Designing a helical minibinder against a UPF0223 family protein

Our target is a UPF0223 family protein from Lapidilactobacillus: MEHNYSYPLDPDWSTAEILLVMHLYNLVEVAYEHQVNVAEFRNVWHEYTYFYPAKMDQRRLDHEFNAVSGYSIYRVQQAVQKAAPNQKTITMK

We start from this 65-residue minibinder: RRERLEKLKRKLLEAKEELKEEFLKEYKKLEDEEERDKLAEDFEEAMKRLEKVIANVTEELRKEQ

In silico complex, binder last:
Amino acid sequence: MEHNYSYPLDPDWSTAEILLVMHLYNLVEVAYEHQVNVAEFRNVWHEYTYFYPAKMDQRRLDHEFNAVSGYSIYRVQQAVQKAAPNQKTITMK
Amino acid sequence: RRERLEKLKRKLLEAKEELKEEFLKEYKKLEDEEERDKLAEDFEEAMKRLEKVIANVTEELRKEQ
Repeated sequence: MEHNYSYPLDPDWSTAEILLVMHLYNLVEVAYEHQVNVAEFRNVWHEYTYFYPAKMDQRRLDHEFNAVSGYSIYRVQQAVQKAAPNQKTITMK
Repeated sequence: RRERLEKLKRKLLEAKEELKEEFLKEYKKLEDEEERDKLAEDFEEAMKRLEKVIANVTEELRKEQ
């Protein structure tokens, strides 16, 4: 389903960081609307936390994305962390 | 803020060009059809996301006139 909100993006980020954050947002959307690949999310999350290691920055981004989308980056990450070793996808409720 | 939106648009256009260049570079290295198809699919999905965001920022700038 196509989305009608604007992604919260910072023009001071590098092009690689913007693309990474856009990918993260898309995976969060997929987790709520369909089912997200656990391995793919974990890879993107790892890169994201390397880029944004401060938990306060991560919480700010989560809040901003939640404000426009209604979805929570943090809740998806928790679900991915709790996934069983043989669980290849998750879906948020 | 108009100025930040203009900067963001420039960055997104740069990202678009970088994505195209990286795709072509990696596509030329691959000989396996399945690997080439997967790379092209990933590229098209990333480009679609990028083009949608560029369109949204462009519309926001138009409204700021």

The site combines the target's N-terminal loop, Glu2 to Ser14, with the helix that follows. On the binder's first helix, Arg4, Lys7, Leu8 and Lys11 gather around target Pro11 and its acidic neighbours, while Ala15 and Glu18 meet target Thr15. On its second helix, Arg49 and Leu50 face the target helix, and Val53 and Glu60 reach target Tyr7 and Ser6, respectively.

All the structures and binding effects here are computed, and none is measured in a laboratory. Each trial makes replacements in the best binder so far, which we call the baseline.

1. We change Lys20 to Glu and Lys52 to Arg, and the design is predicted to bind better. Position 20 makes no lasting contact with either side chain. Lys52 grazes target Glu2 and His3, whereas Arg52 grazes target Tyr7 and Asn26. Such faint contacts do not explain the gain, but both replacements enter the baseline.

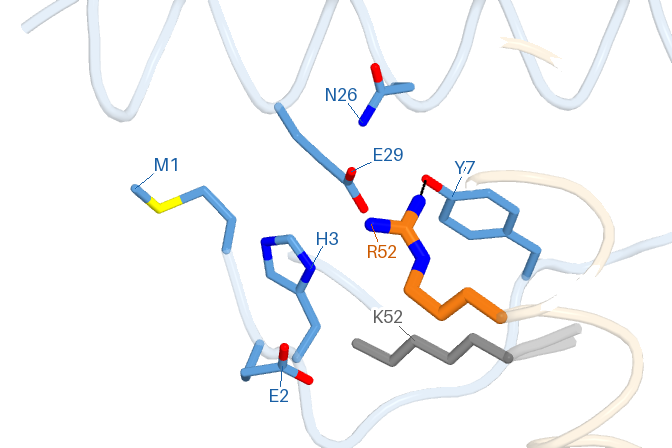
Lys52 to Arg near target Glu2, His3, Tyr7 and Asn26, with the old side chain gray, the new one orange and target residues blue. Here and below, any dashes link polar atoms that lie close in one sampled model; some don't hold up in repeat predictions, and the text doesn't count them.

2. With Leu8 to Pro and Ala15 to Leu, predicted binding is far worse. In the baseline, Leu8 rests on target Leu9 and Pro11, and Ala15 fits against target Thr15 and Leu19. The variant cannot be placed reliably. Proline may disrupt the helix, or leucine may crowd a space suited to alanine. We keep neither.

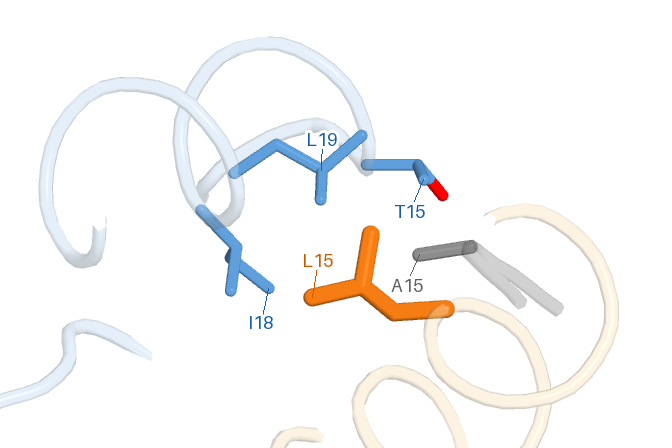
Ala15 to Leu, beside target Thr15, Ile18 and Leu19.

3. Leu8 to Lys and Arg52 to Glu give a design predicted to bind far worse. Lys8 still touches target Leu9 and adds a hydrogen bond to the backbone of target Tyr7, but leucine's contact with target Pro11 is gone. Position 52 only skims the target before and after, so lost hydrophobic packing seems the likelier cause. The baseline stands.

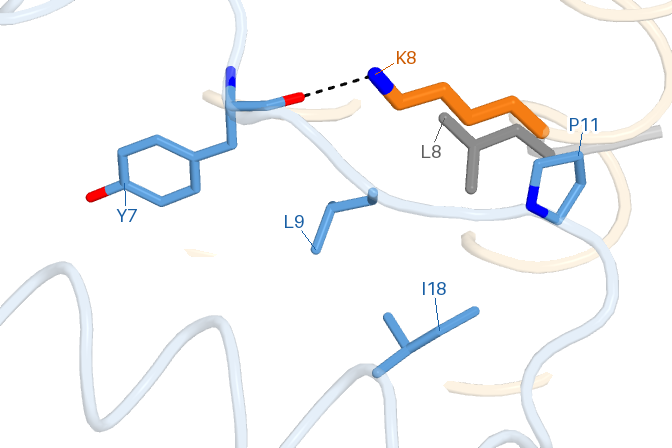
Leu8 to Lys, among target Tyr7, Leu9 and Pro11.

4. Here we try Glu18 to Tyr and Glu60 to Tyr; the variant is expected to bind far worse and is dropped. Tyr18 leans on target Leu19, giving up glutamate's hydrogen bond and packing with target Thr15. Binder Lys11 also loses touch with that threonine. Because Tyr60 preserves the hydrogen bond to target Ser6, suspicion falls mainly on position 18.

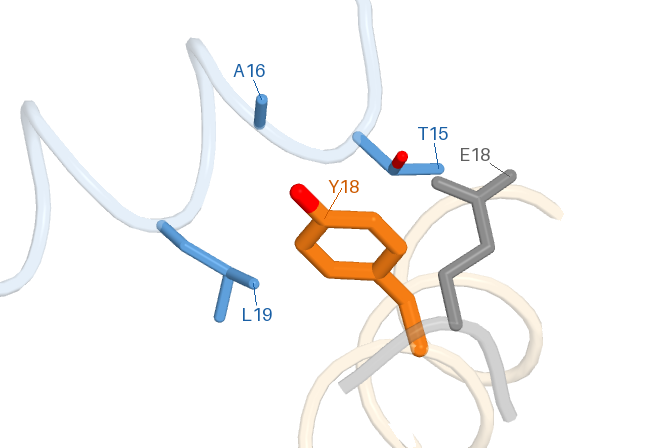
Glu18 to Tyr, with target Thr15, Ala16 and Leu19.

5. Changing Leu8 to Ala and Leu50 to Asn makes modelled binding far worse. Leu8 covers target Leu9 and Pro11, while Leu50 lies against target Leu19 and Met22. No dependable arrangement emerges for the variant. Shrinking one leucine and making the other polar plausibly removes hydrophobic support from both helices, and the leucines stay.

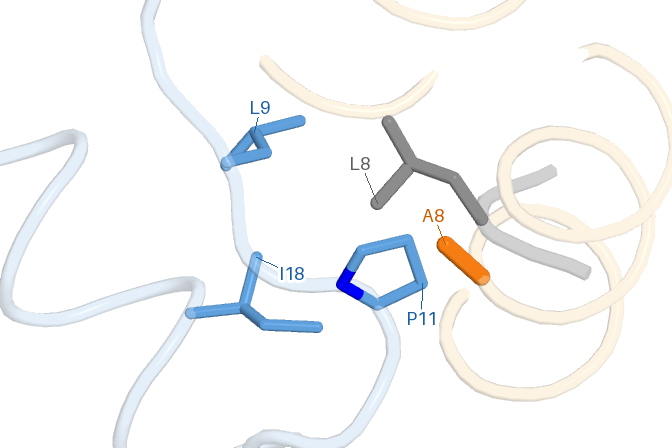
Leu8 to Ala, near target Leu9, Pro11 and Ile18.

6. With Arg49 to Tyr and Val53 to Ile, the design is predicted to bind about as well as the baseline. Tyr49 trades arginine's hydrogen bond with target His23 for bonds to target Tyr7, Glu29 and the Asn26 backbone. Ile53, like valine, touches target Tyr7 and Met22. Other hydrogen bonds appear along the target loop, but binder Leu50 leaves target Leu19. A richer set of contacts brings no clear gain, and neither replacement is retained.

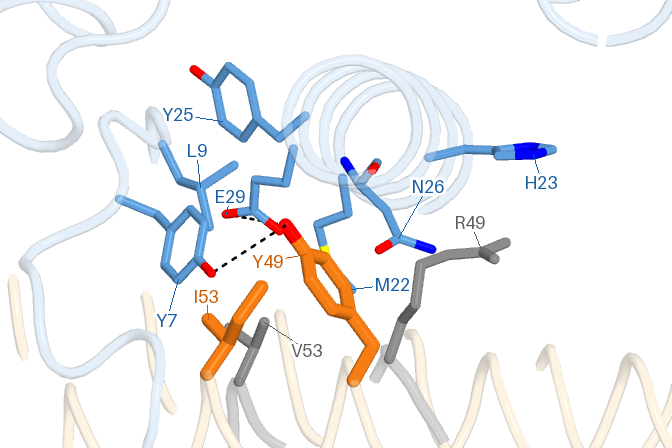
Arg49 to Tyr and Val53 to Ile, facing target Tyr7, Met22, His23, Asn26 and Glu29.

7. This trial combines Arg4 to Gln, Leu8 to Phe and Arg49 to Thr, and is predicted to bind far worse. Without a trustworthy placement, we can reason only from the old contacts. Glutamine cannot reproduce Arg4's salt bridges to target Asp10 and Asp12, phenylalanine may fit poorly against target Leu9 and Pro11, and threonine may fall short of target His23. All three are discarded.

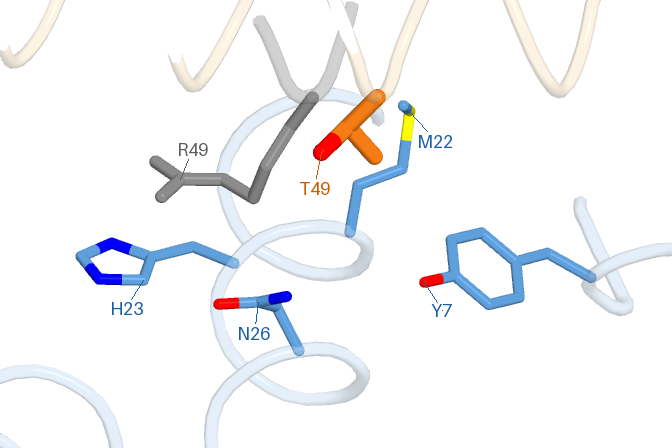
Arg49 to Thr, near target Met22, His23 and Asn26.

8. When we change Lys7 to Glu and Leu8 to Ala, computed binding is far worse. Both original residues contact target Pro11, and Lys7 forms a salt bridge with target Asp12. The variant's position is uncertain, but an acid facing an acidic loop, together with a smaller hydrophobic neighbour, could account for the loss. We return to the baseline.

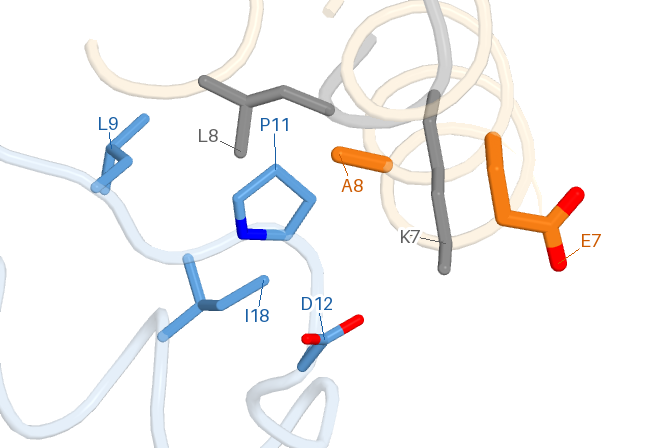
Lys7 to Glu and Leu8 to Ala, beside target Leu9, Pro11 and Asp12.

9. Arg4 to Phe, Lys11 to Tyr and Arg49 to Lys yield a variant expected to bind far worse, so we leave it behind. Baseline Lys11 donates hydrogen bonds to the backbone of target Pro11 and Trp13, close to Arg4's salt bridges. Aromatic rings may be poor substitutes for these flexible, positive side chains, though there is no convincing model of the new complex to check.

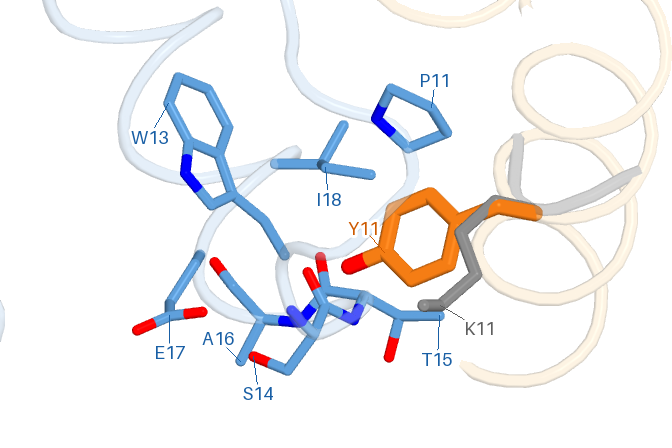
Lys11 to Tyr, overlaid on the baseline's pose near target Pro11, Trp13 and Ile18.

10. Now take Lys11 to Leu, Glu18 to Ser and Arg49 to Ile: the prediction is far worse binding. Leu11 touches target Pro11, Thr15 and Ile18, but its side chain cannot bond to the loop backbone. Ser18 loses hold of target Thr15, and Ile49 retains target Asn26 while losing the bond to target His23. Binder Glu60 also releases target Ser6. The remaining packing apparently cannot compensate for these hydrogen bonds, and the baseline is unchanged.

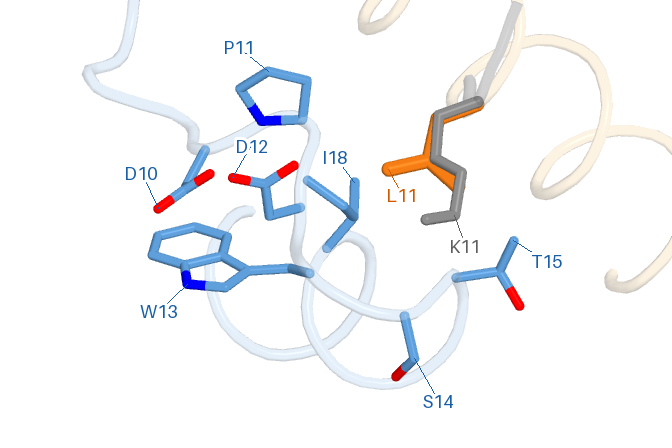
Lys11 to Leu, with target Pro11, Trp13, Thr15 and Ile18.

11. The design carrying Arg4 to Lys and Leu50 to Met is predicted to bind far worse. Lys4 keeps the positive charge and the contact with target Pro11, yet loses the salt bridges to target Asp10 and Asp12. Arginine's longer reach and broad charged group may be what this loop needs. However, Met50 also loses target Leu19 while keeping target Met22, so either replacement could be responsible. Neither goes forward.

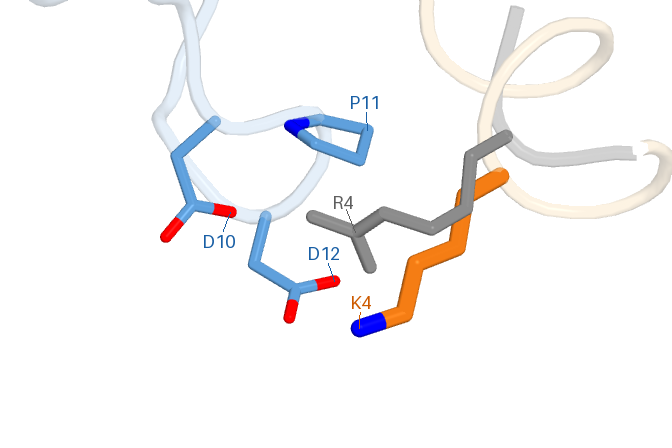
Arg4 to Lys, beside target Asp10, Pro11 and Asp12.

12. After Arg4 to Thr, Leu12 to Thr and Asn56 to Ile, modelled binding is far worse. The variant has no well-defined placement and is set aside. In the baseline, Leu12 only brushes target Ile18 and Met22, as Asn56 does target Tyr5. Losing Arg4's salt bridges is the readiest explanation, although threonines could also weaken the binder's helix.

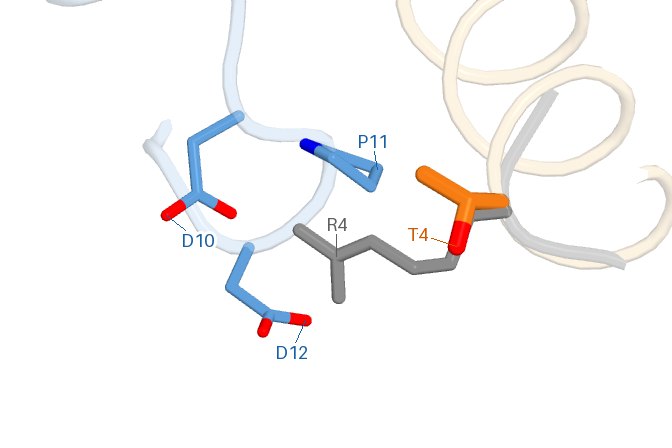
Arg4 to Thr, superimposed on the baseline's pose by target Asp10, Pro11 and Asp12.

13. We change Val53 to Gln and Glu60 to Lys, and the result is predicted to bind better. Valine offers only packing against target Tyr7 and Met22. Glutamine lies along target Ser6 and Tyr7 and hydrogen-bonds to the backbone of target Tyr5 and Tyr7. Its amide can both donate and accept, which plausibly suits an exposed loop backbone. Lys60 keeps the bond to target Ser6, while binder Arg49 and Asn56 gain bonds to target Asn26 and the Tyr5 backbone, respectively. We cannot divide the credit, and both replacements join the baseline.

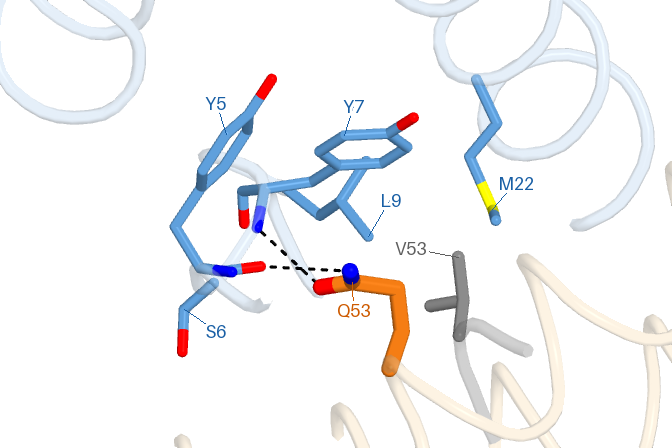
Val53 to Gln, alongside target Tyr5, Ser6, Tyr7 and Met22.

14. Glu18 to Asp with Arg52 to Glu leaves predicted binding essentially unchanged. The shorter Asp18 loses packing against target Thr15 but preserves the hydrogen bond, which may be what counts. Position 52 merely shifts a glancing contact from target Asn4 to His3. Its tolerance of glutamate here points toward Leu8 to Lys as the trouble in trial 3. We stay with the baseline.

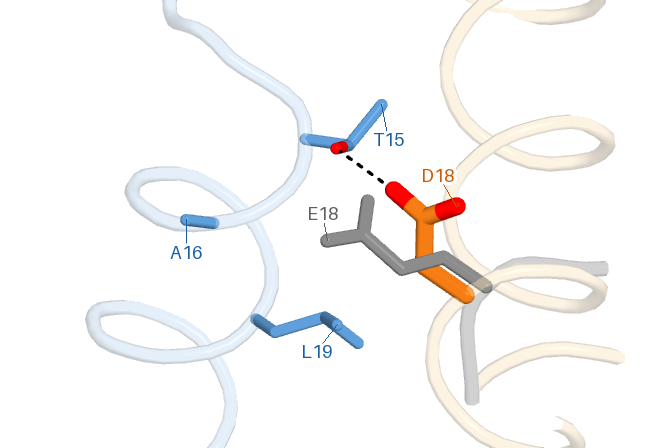
Glu18 to Asp, near target Thr15, Ala16 and Leu19.

15. With Lys16 to Met, Asn56 to Leu and Glu64 to Ala, the design is expected to bind better. Asn56 hydrogen-bonds to target Asn4 and the Tyr5 backbone; Leu56 instead nestles against that tyrosine. Positions 16 and 64 make no persistent target contact before or after. Hydrophobic packing may help, as may residues that favor a helix, but the effects are not separated. All three become part of the baseline.

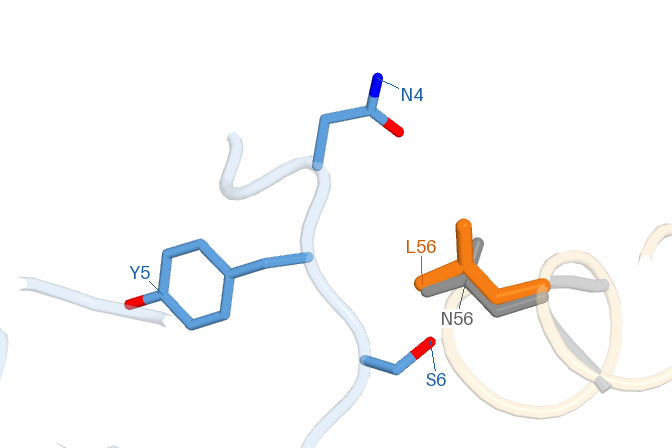
Asn56 to Leu, beside target Asn4, Tyr5 and Ser6.

16. Changing Glu6 to Ile, Glu22 to Leu and Lys63 to Ala makes little difference to predicted binding. None of these binder positions engages the target consistently, with either the old or the new side chain. The added hydrophobic surface presumably finds nothing to cover, and we do not adopt it.

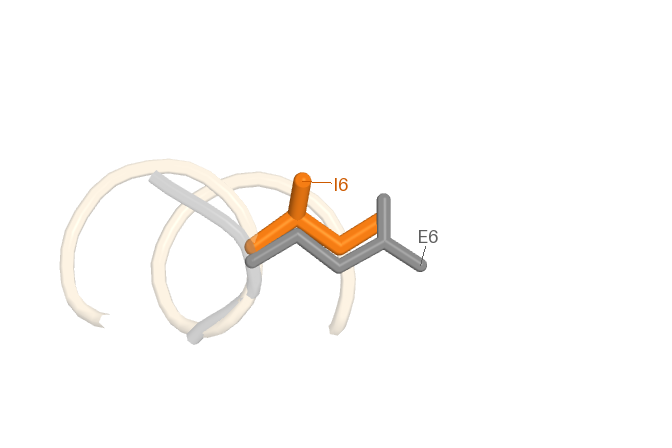
Glu6 to Ile, with no target residue close enough to be drawn.

The best design comes from trial 15 and is predicted to bind far better than the start, with a confidently modelled interface. It carries Lys16 to Met, Lys20 to Glu, Lys52 to Arg, Val53 to Gln, Asn56 to Leu, Glu60 to Lys and Glu64 to Ala. In this complex, binder Arg52 forms a salt bridge with target Glu2 and a hydrogen bond to the backbone of target His3.

Here is its sequence: RRERLEKLKRKLLEAMEELEEEFLKEYKKLEDEEERDKLAEDFEEAMKRLERQIALVTEKLRKAQ

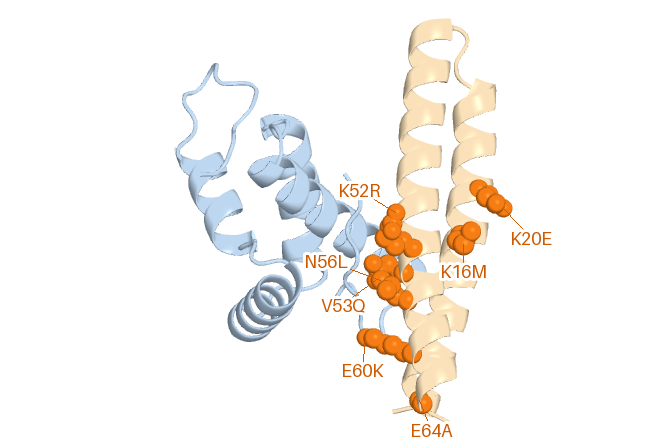
The whole final complex, with the target pale blue, the binder pale orange and side chains that differ from the start as orange spheres.

So what does this target want? On the binder's first helix, the predictions favor Arg4 and Lys7 against the acidic loop, Leu8 on target Leu9 and Pro11, and Lys11 bonding to the loop backbone. Position 18 appears to accept either acid as a partner for target Thr15.

On the binder's second helix, they favor Leu50 against target Leu19 and Met22, Gln53 pairing with the loop backbone, and Leu56 against target Tyr5. Binder positions 49 and 52 seem more adaptable, and several polar side chains at 60 reach target Ser6.

The predictions argue against shrinking, enlarging or charging binder Leu8, disturbing Leu50, or sacrificing the first helix's salt bridges and hydrogen bonds. Because every trial combines replacements, these preferences for individual positions remain inferences.